The target is the aerobic respiration control sensor protein ArcB from Legionella.

Target sequence: MNKPYRILVVEDSQPAQVVAKQHLTDLDCVVDIAADGDSAIEKCNTVPYDVVLMDLGLYPGENGFEVAKLIKTKSIHNKNTPIIVLSIHSEAQFYEQAKDAYISGFISKPFTRFEATEVVNFIGGDSFKSAI

Starting antibody Fv, numbered sequentially along each chain: VH: QVQLVQSGAEVKKPGSSVKVSCKASGYTSTSKYASWVRQAPGQGLEWIGGIKIKYDYINYNAKFQGRVTITVDKSTTTAYMELSSLRSEDTAVYFCARLIKKSDKEFENVWGQGTTVTVSS VL: DIQMTQSPSSLSASVGDRVTITCKASQSVGSQVAWYQQKPGKAPKFLIYAANKRASGVPDRFSGSGSGTDFTLTISSLQPEDFATYFCQQLFISPFTFGQGTKLEIK

This is the structural model for those sequences.
Amino acid sequence: MNKPYRILVVEDSQPAQVVAKQHLTDLDCVVDIAADGDSAIEKCNTVPYDVVLMDLGLYPGENGFEVAKLIKTKSIHNKNTPIIVLSIHSEAQFYEQAKDAYISGFISKPFTRFEATEVVNFIGGDSFKSAI
Amino acid sequence: QVQLVQSGAEVKKPGSSVKVSCKASGYTSTSKYASWVRQAPGQGLEWIGGIKIKYDYINYNAKFQGRVTITVDKSTTTAYMELSSLRSEDTAVYFCARLIKKSDKEFENVWGQGTTVTVSS
Amino acid sequence: DIQMTQSPSSLSASVGDRVTITCKASQSVGSQVAWYQQKPGKAPKFLIYAANKRASGVPDRFSGSGSGTDFTLTISSLQPEDFATYFCQQLFISPFTFGQGTKLEIK
């Protein structure tokens, strides 16, 4: 009945990209991968997503909060798209940066089937457990 | 190969300004980030600020906010750092650096030779 | 600001020694740490990025490890050209602060 959810995963680690794509595809999502901030911004300029999953630590001198802020301020298609951060860190530690970058919530790493299910439920209208 | 060539040494009086240039040769469109770092005599490295070139997105170290301006002239591939209201503690070697994407998974950080700025009466 | 604290501040070692330098962040920086080598009168040289990835042309004897707050640079068999000052830098949250440096001297 509904079109599959379209998800952008922003992640520079190929093993992590493969794992995230597999879990989300198993839940009938269409998954695009961006390996860096430039690719993420370019894809967000052309493709509307239901959610963006953002790794905080990308390339040297680049963090996910800065990329998220650029997407939210420069993208026509994804200005209102929720951005969820993938992190091994305590959410409280980054609360101010997350608010400044318009982050909708956090998901812990490693990204398992459980975390993929939380993402799909969030798109479907459920509240995120670590929502901001 | 990308090389960064900085402007020459400068001797300045307190209260004046200095503008250091950093020209990239061998430049490609893969240069993503230009940054400035200084090193006072016998001291460690201090990050001043940087610019995400494609987006003109600039971050400054708050220590220098209000006194530093970073710009890039994309037509000449030259980055600039201007520091105003100079003090004796601003005496340092000023380095520029550029983050270069060599492939999808490989990055290089290229540094200029440094510019000595001496602030003295 | 995130503070990066290196240990030791200096050390003496002989050619062939295994050397370990540590860097501790005042809060988690994930894997966003770089290591640099600097010789007197020269610009820093990029050694390690993303905590454990060698930059192009860096010999295999250099390795990096760690995540979160605790990071290590290891030189497995010290060579004469490795006597220099080493810096860590966090690249996670601006300002991108450096450690104070570790001076590695010949014994």

All structures and outcomes here are computed predictions, not measurements.

Carrying VH Y55L, the antibody is predicted to bind more weakly than the starting template. In CDR-H2, Tyr55 hydrogen-bonds to target Asp38 and rests against Ile41 and Leu70, all helical residues. Leucine cannot make that bond, but the mutant has no reliable pose to confirm the cause.

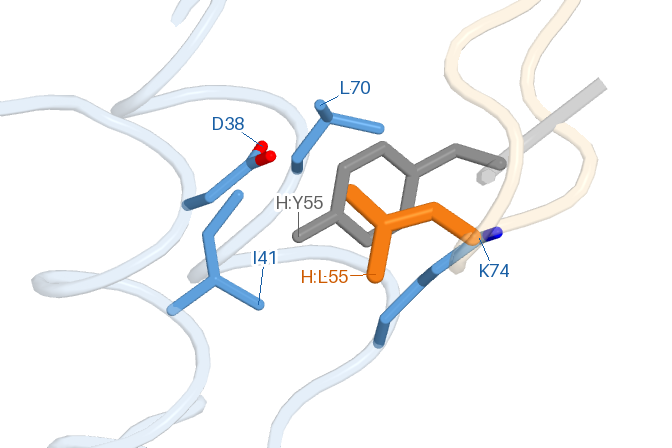
VH Y55L near target Asp38, Ile41, Leu70 and Lys74, with the old side chain gray, the new one orange and target residues blue. Throughout, dashed lines are the polar contacts of just the one model drawn; the discussion ignores those that don't recur across predictions.

Next comes VL F92W, and the result is a far looser predicted binder than the template. Phe92 in CDR-L3 lies against target Leu56, Asn63 and Phe94, and its backbone hydrogen-bonds to Asn63. Tryptophan may be too bulky here, although the mutant's placement is uncertain.

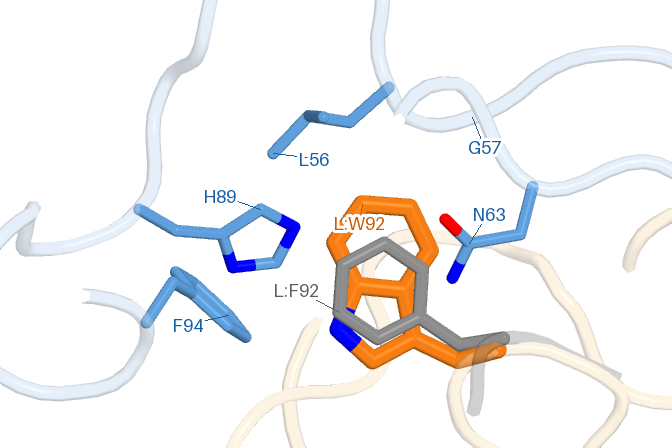
VL F92W with target Leu56, Gly57, Asn63, His89 and Phe94.

The VH D104Y mutant, modelled with the target, seems to bind about as well as the template. The backbone of Asp104 in CDR-H3 hydrogen-bonds to target Tyr59, whereas tyrosine only grazes Ala35. VH Lys105 gains a bond to the target's Asp12 backbone while VL Ile93 leaves target Gln97, so gains and losses may cancel. The template stays.

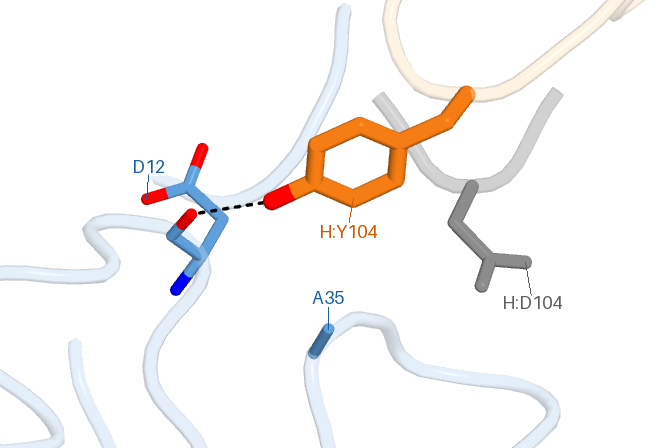
VH D104Y with target Asp12 and Ala35.

VL Y49V + VL L91T: essentially no change in predicted binding, and the template stays. At framework position 49, valine keeps tyrosine's contact with target Pro60. In CDR-L3, threonine only skims target Gly61, where leucine sits snugly, and VH Leu99 loses target Pro60. This patch apparently tolerates some trimming.

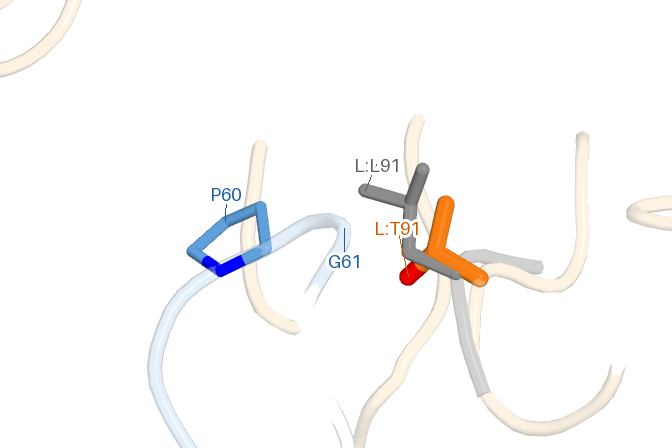
VL L91T with target Pro60 and Gly61.

With VH Y55R + VL F92H, the antibody is expected to bind far more weakly than the template. Charged and polar side chains replace aromatics facing target Ile41 and Leu70, and Leu56 and Phe94, respectively. That plausibly spoils hydrophobic contact, but no dependable pose emerges and the blame cannot be divided.

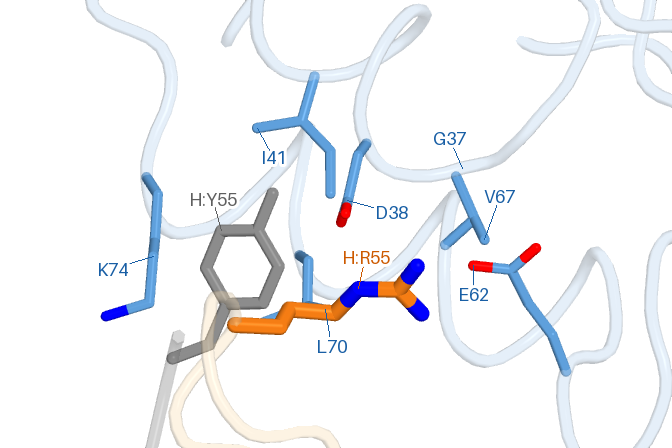
VH Y55R, overlaid on the template's pose, with target residues including Asp38, Ile41, Glu62 and Leu70.

The mutation under evaluation is VL G30L, and it gives a tighter predicted binder than the template. Gly30 in CDR-L1 hardly reaches target His89, while leucine lies against both His89 and Leu56. The added nonpolar contact seems to outweigh a lost hydrogen bond between VH Asn59 and target Glu66. This mutant becomes the template.

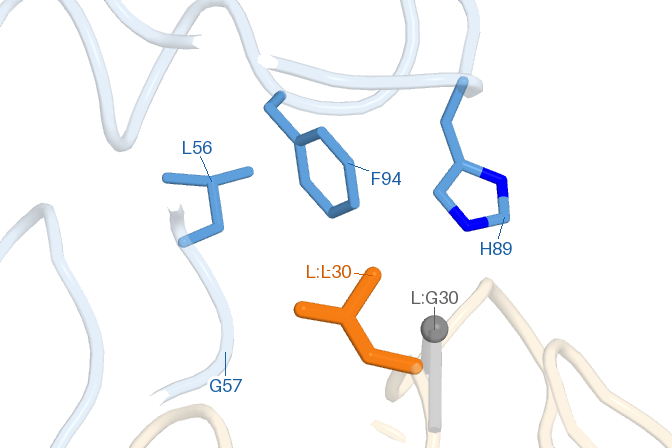
VL G30L with target Leu56, Gly57, His89 and Phe94.

Modelled on this new template, VH Y55L seems to make little difference to binding and is not kept. Leucine gives up the hydrogen bond to target Asp38 and the contact with Leu70, but fits against Asp38 and Ile41. VH Lys32 gains a salt bridge to target Asp36 and contact with Tyr59, perhaps compensating. The same mutation can thus fare differently in different backgrounds.

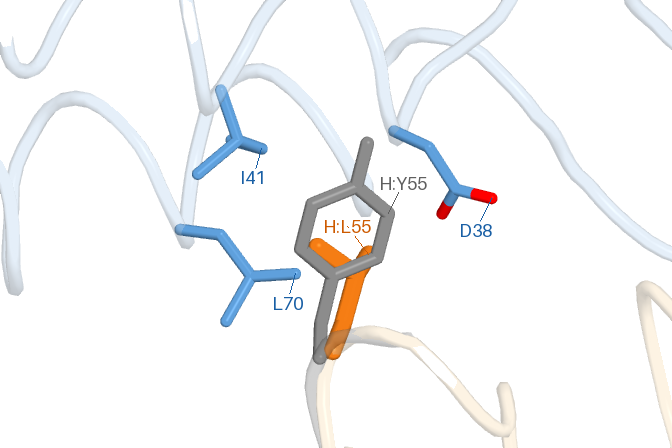
VH Y55L with target Asp38, Ile41 and Leu70, the template overlaid on the mutant's pose.

VH Y33L: a better predicted binder, and the new template. Neither side chain at this CDR-H1 position touches the target consistently, and VL Gln32 loses its hydrogen bond to the target's Tyr59 backbone. The contacts do not explain the gain.

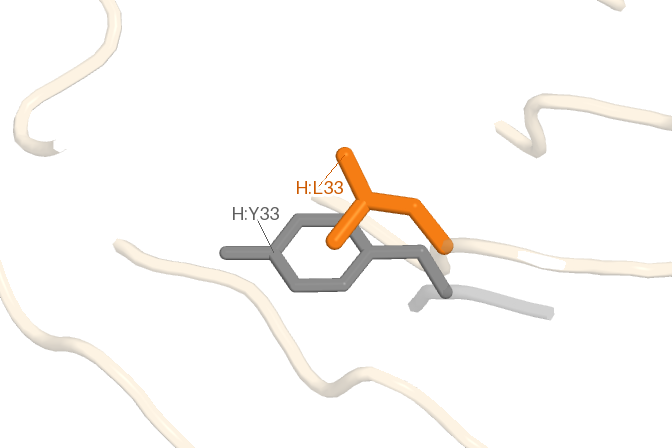
VH Y33L, with no target residue near enough to draw.

Carrying VH N59Y, the antibody is predicted to be a weaker binder than the template. Asn59 in CDR-H2 now only brushes target Glu66, whereas tyrosine leans on it and forms a hydrogen bond. The added contact leaves the decline unexplained.

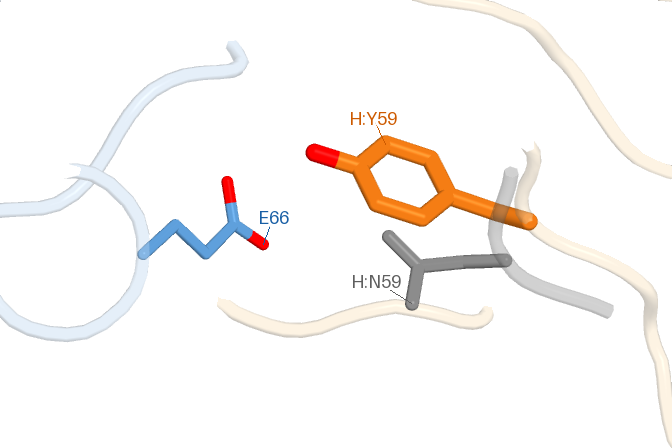
VH N59Y with target Glu66.

Here VH Y55L + VH F107Y is evaluated, and the result is a tighter predicted binder that becomes the template. Leu55 trades tyrosine's hydrogen bond and reach to target Leu70 for a fit against Gly37, Asp38 and Ile41. In CDR-H3, Tyr107 covers target Tyr59 and Pro60, as phenylalanine does. VH Lys32 replaces VH Lys101 as the partner of target Asp36. Neither mutation is tested alone in this background, so the credit belongs to the pair.

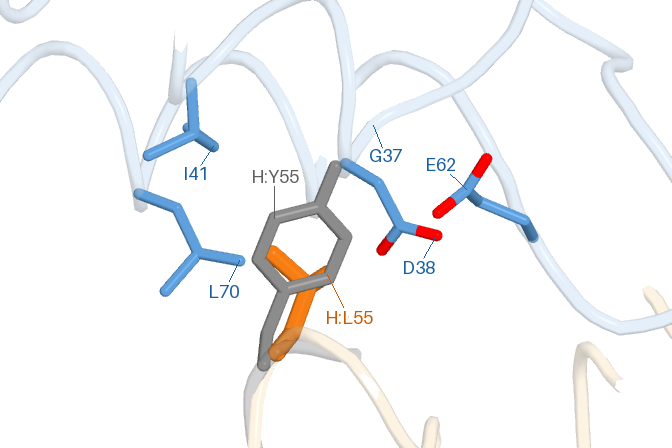
VH Y55L with target Gly37, Asp38, Ile41, Glu62 and Leu70, the previous binder overlaid on the new pose.

The VH L55K + VH D104E mutant, modelled in the complex, appears to bind more weakly than the template. Lys55 keeps leucine's contact with target Ile41 and forms salt bridges with Asp38 and Glu62. However, VH Glu104 loses aspartate's contact with target Gln14, and VH Lys105 leaves target Asp12 and Ser13. Either this loosening of CDR-H3 or the cost of stripping water from lysine could be responsible.

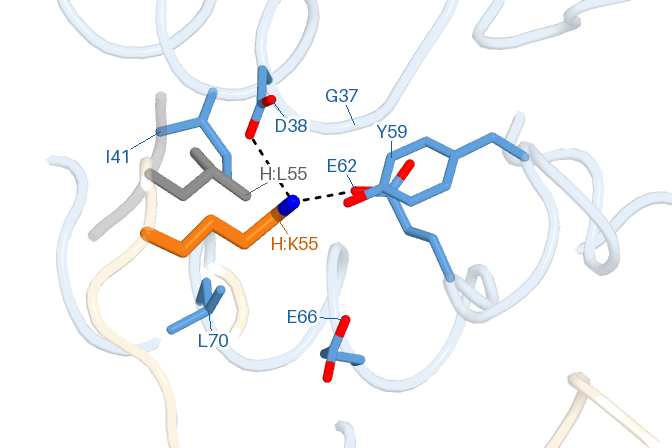
VH L55K with target residues including Asp38, Ile41, Tyr59, Glu62 and Leu70.

VL F92I: a far worse binder in the prediction. The backbone hydrogen bond to target Asn63 survives, but the ring's contacts with Leu56, Asn63 and Phe94 vanish. Since tryptophan also fares badly, the site seems to need phenylalanine's size and shape as well as its hydrophobicity.

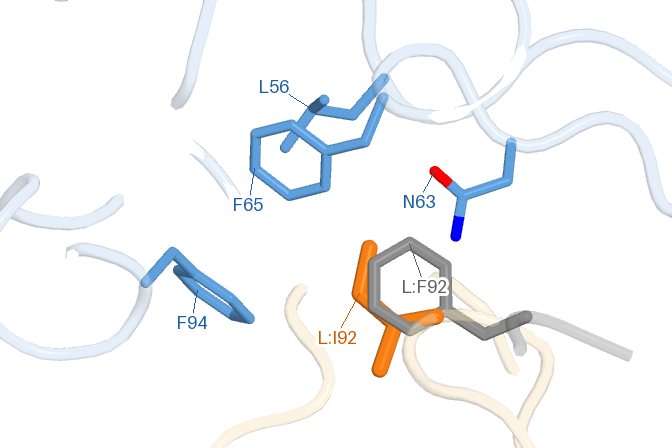
VL F92I with target Leu56, Asn63, Phe65 and Phe94.

With VH L99V + VH Y107R, binding is expected to be far weaker than the template's. Leu99 and Tyr107 in CDR-H3 both press against target Tyr59 and Pro60. Shortening one and charging the other may dismantle this hydrophobic patch, but the pose is unreliable and their effects cannot be separated.

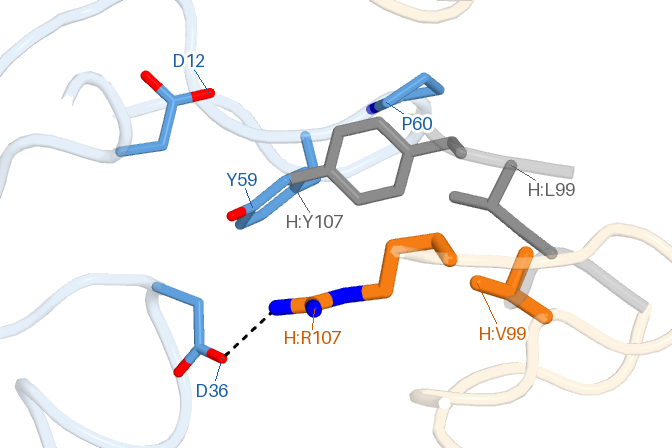
VH L99V + VH Y107R with target Asp12, Asp36, Tyr59 and Pro60.

Next under evaluation is VL Q32Y, which gives a far looser predicted binder. In the current template, Gln32 of CDR-L1 again hydrogen-bonds to the target's Tyr59 backbone. Tyrosine meets target Asn63 instead, the pose shifts, and VH Lys52 switches its salt bridge from target Glu66 to Asp38. The ring probably cannot fit without displacing the antibody.

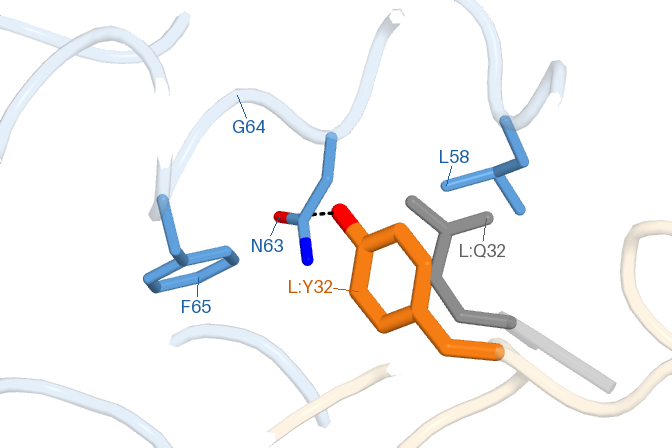
VL Q32Y with target Leu58, Asn63, Gly64 and Phe65, the template overlaid on the mutant's pose.

The VH K32Y mutant, as modelled, seems a weaker binder than the template. Lys32 in CDR-H1 forms salt bridges with target Asp36 and Asp38 and lies along Tyr59. Tyrosine keeps the Tyr59 contact and hydrogen-bonds to the target's Pro60 backbone, which apparently repays only part of the lost charge pairing.

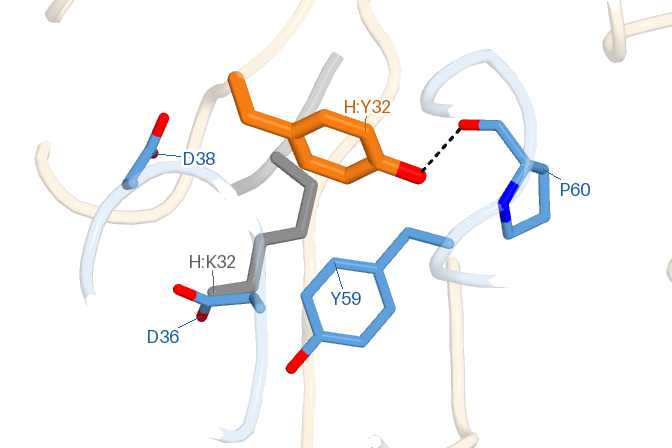
VH K32Y with target Asp36, Asp38, Tyr59 and Pro60.

VH L55H + VH N59W: far worse predicted binding. Histidine keeps leucine's contact with target Ile41 and hydrogen-bonds to Asp38, while tryptophan bonds to target Glu66, which asparagine scarcely reaches. Yet VH Lys52 loses its hold on target Gly61, Glu62 and Glu66. Disturbing that lysine may be the cost, though neither mutation can be singled out.

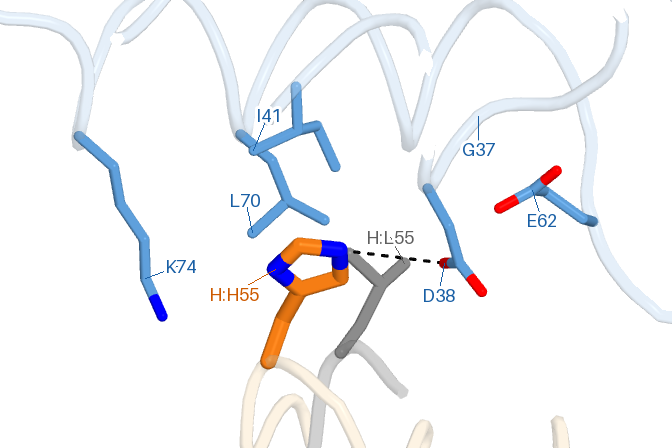
VH L55H with target Gly37, Asp38, Ile41, Glu62, Leu70 and Lys74.

Carrying VH K32I, the antibody is predicted to bind far more weakly than the template. Isoleucine forfeits the salt bridges to target Asp36 and Asp38 and makes only glancing contact with Tyr59. VH Leu99 also loses target Tyr59, and VL Leu91 loses target Gly61. Unlike tyrosine, isoleucine seems to offer little in return for the charge.

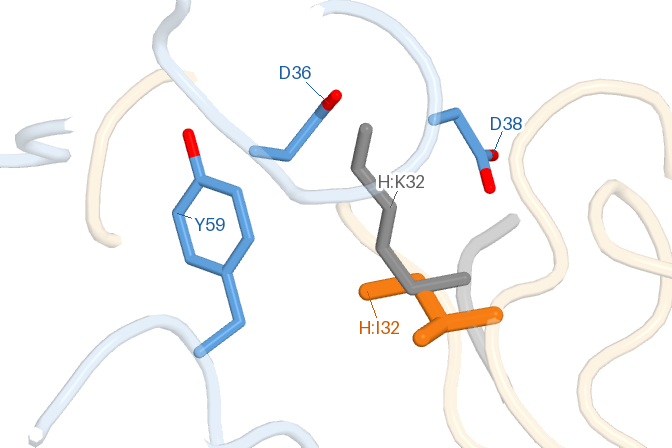
VH K32I with target Asp36, Asp38 and Tyr59.

The best design overall carries VH Y33L + VH Y55L + VH F107Y + VL G30L. It is predicted to bind far better than the start, with a confidently modelled interface.

Final sequence: VH: QVQLVQSGAEVKKPGSSVKVSCKASGYTSTSKLASWVRQAPGQGLEWIGGIKIKLDYINYNAKFQGRVTITVDKSTTTAYMELSSLRSEDTAVYFCARLIKKSDKEYENVWGQGTTVTVSS VL: DIQMTQSPSSLSASVGDRVTITCKASQSVLSQVAWYQQKPGKAPKFLIYAANKRASGVPDRFSGSGSGTDFTLTISSLQPEDFATYFCQQLFISPFTFGQGTKLEIK

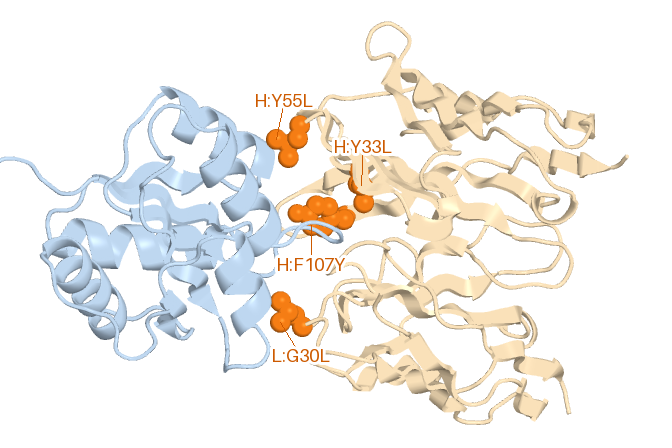
The final complex, with the target pale blue, the antibody pale orange and the side chains that differ from the start as orange spheres.

The predictions favor a binder that surrounds the target loop from Leu56 to Asn63 with well-fitted, largely nonpolar side chains. That means phenylalanine at VL 92 and leucine at VL 30 against target Leu56, and leucine at VH 99 with an aromatic at VH 107 over target Tyr59 and Pro60. Glutamine at VL 32 supplies a hydrogen bond to the loop's backbone.

Around this core, they favor lysines facing acidic residues: VH 32 toward target Asp36 and Asp38, and VH 52 toward target Glu66. Leucine is preferred to tyrosine at VH 33 for reasons the contacts leave open, and leucine at VH 55 does well alongside VH Tyr107.

They argue against replacing VL Phe92, removing the charge at VH 32, placing large aromatics at VL 32 or VH 59, and shrinking VH 99 while charging VH 107. A new hydrogen bond or salt bridge does not by itself promise better predicted binding, so always check what its neighbours lose.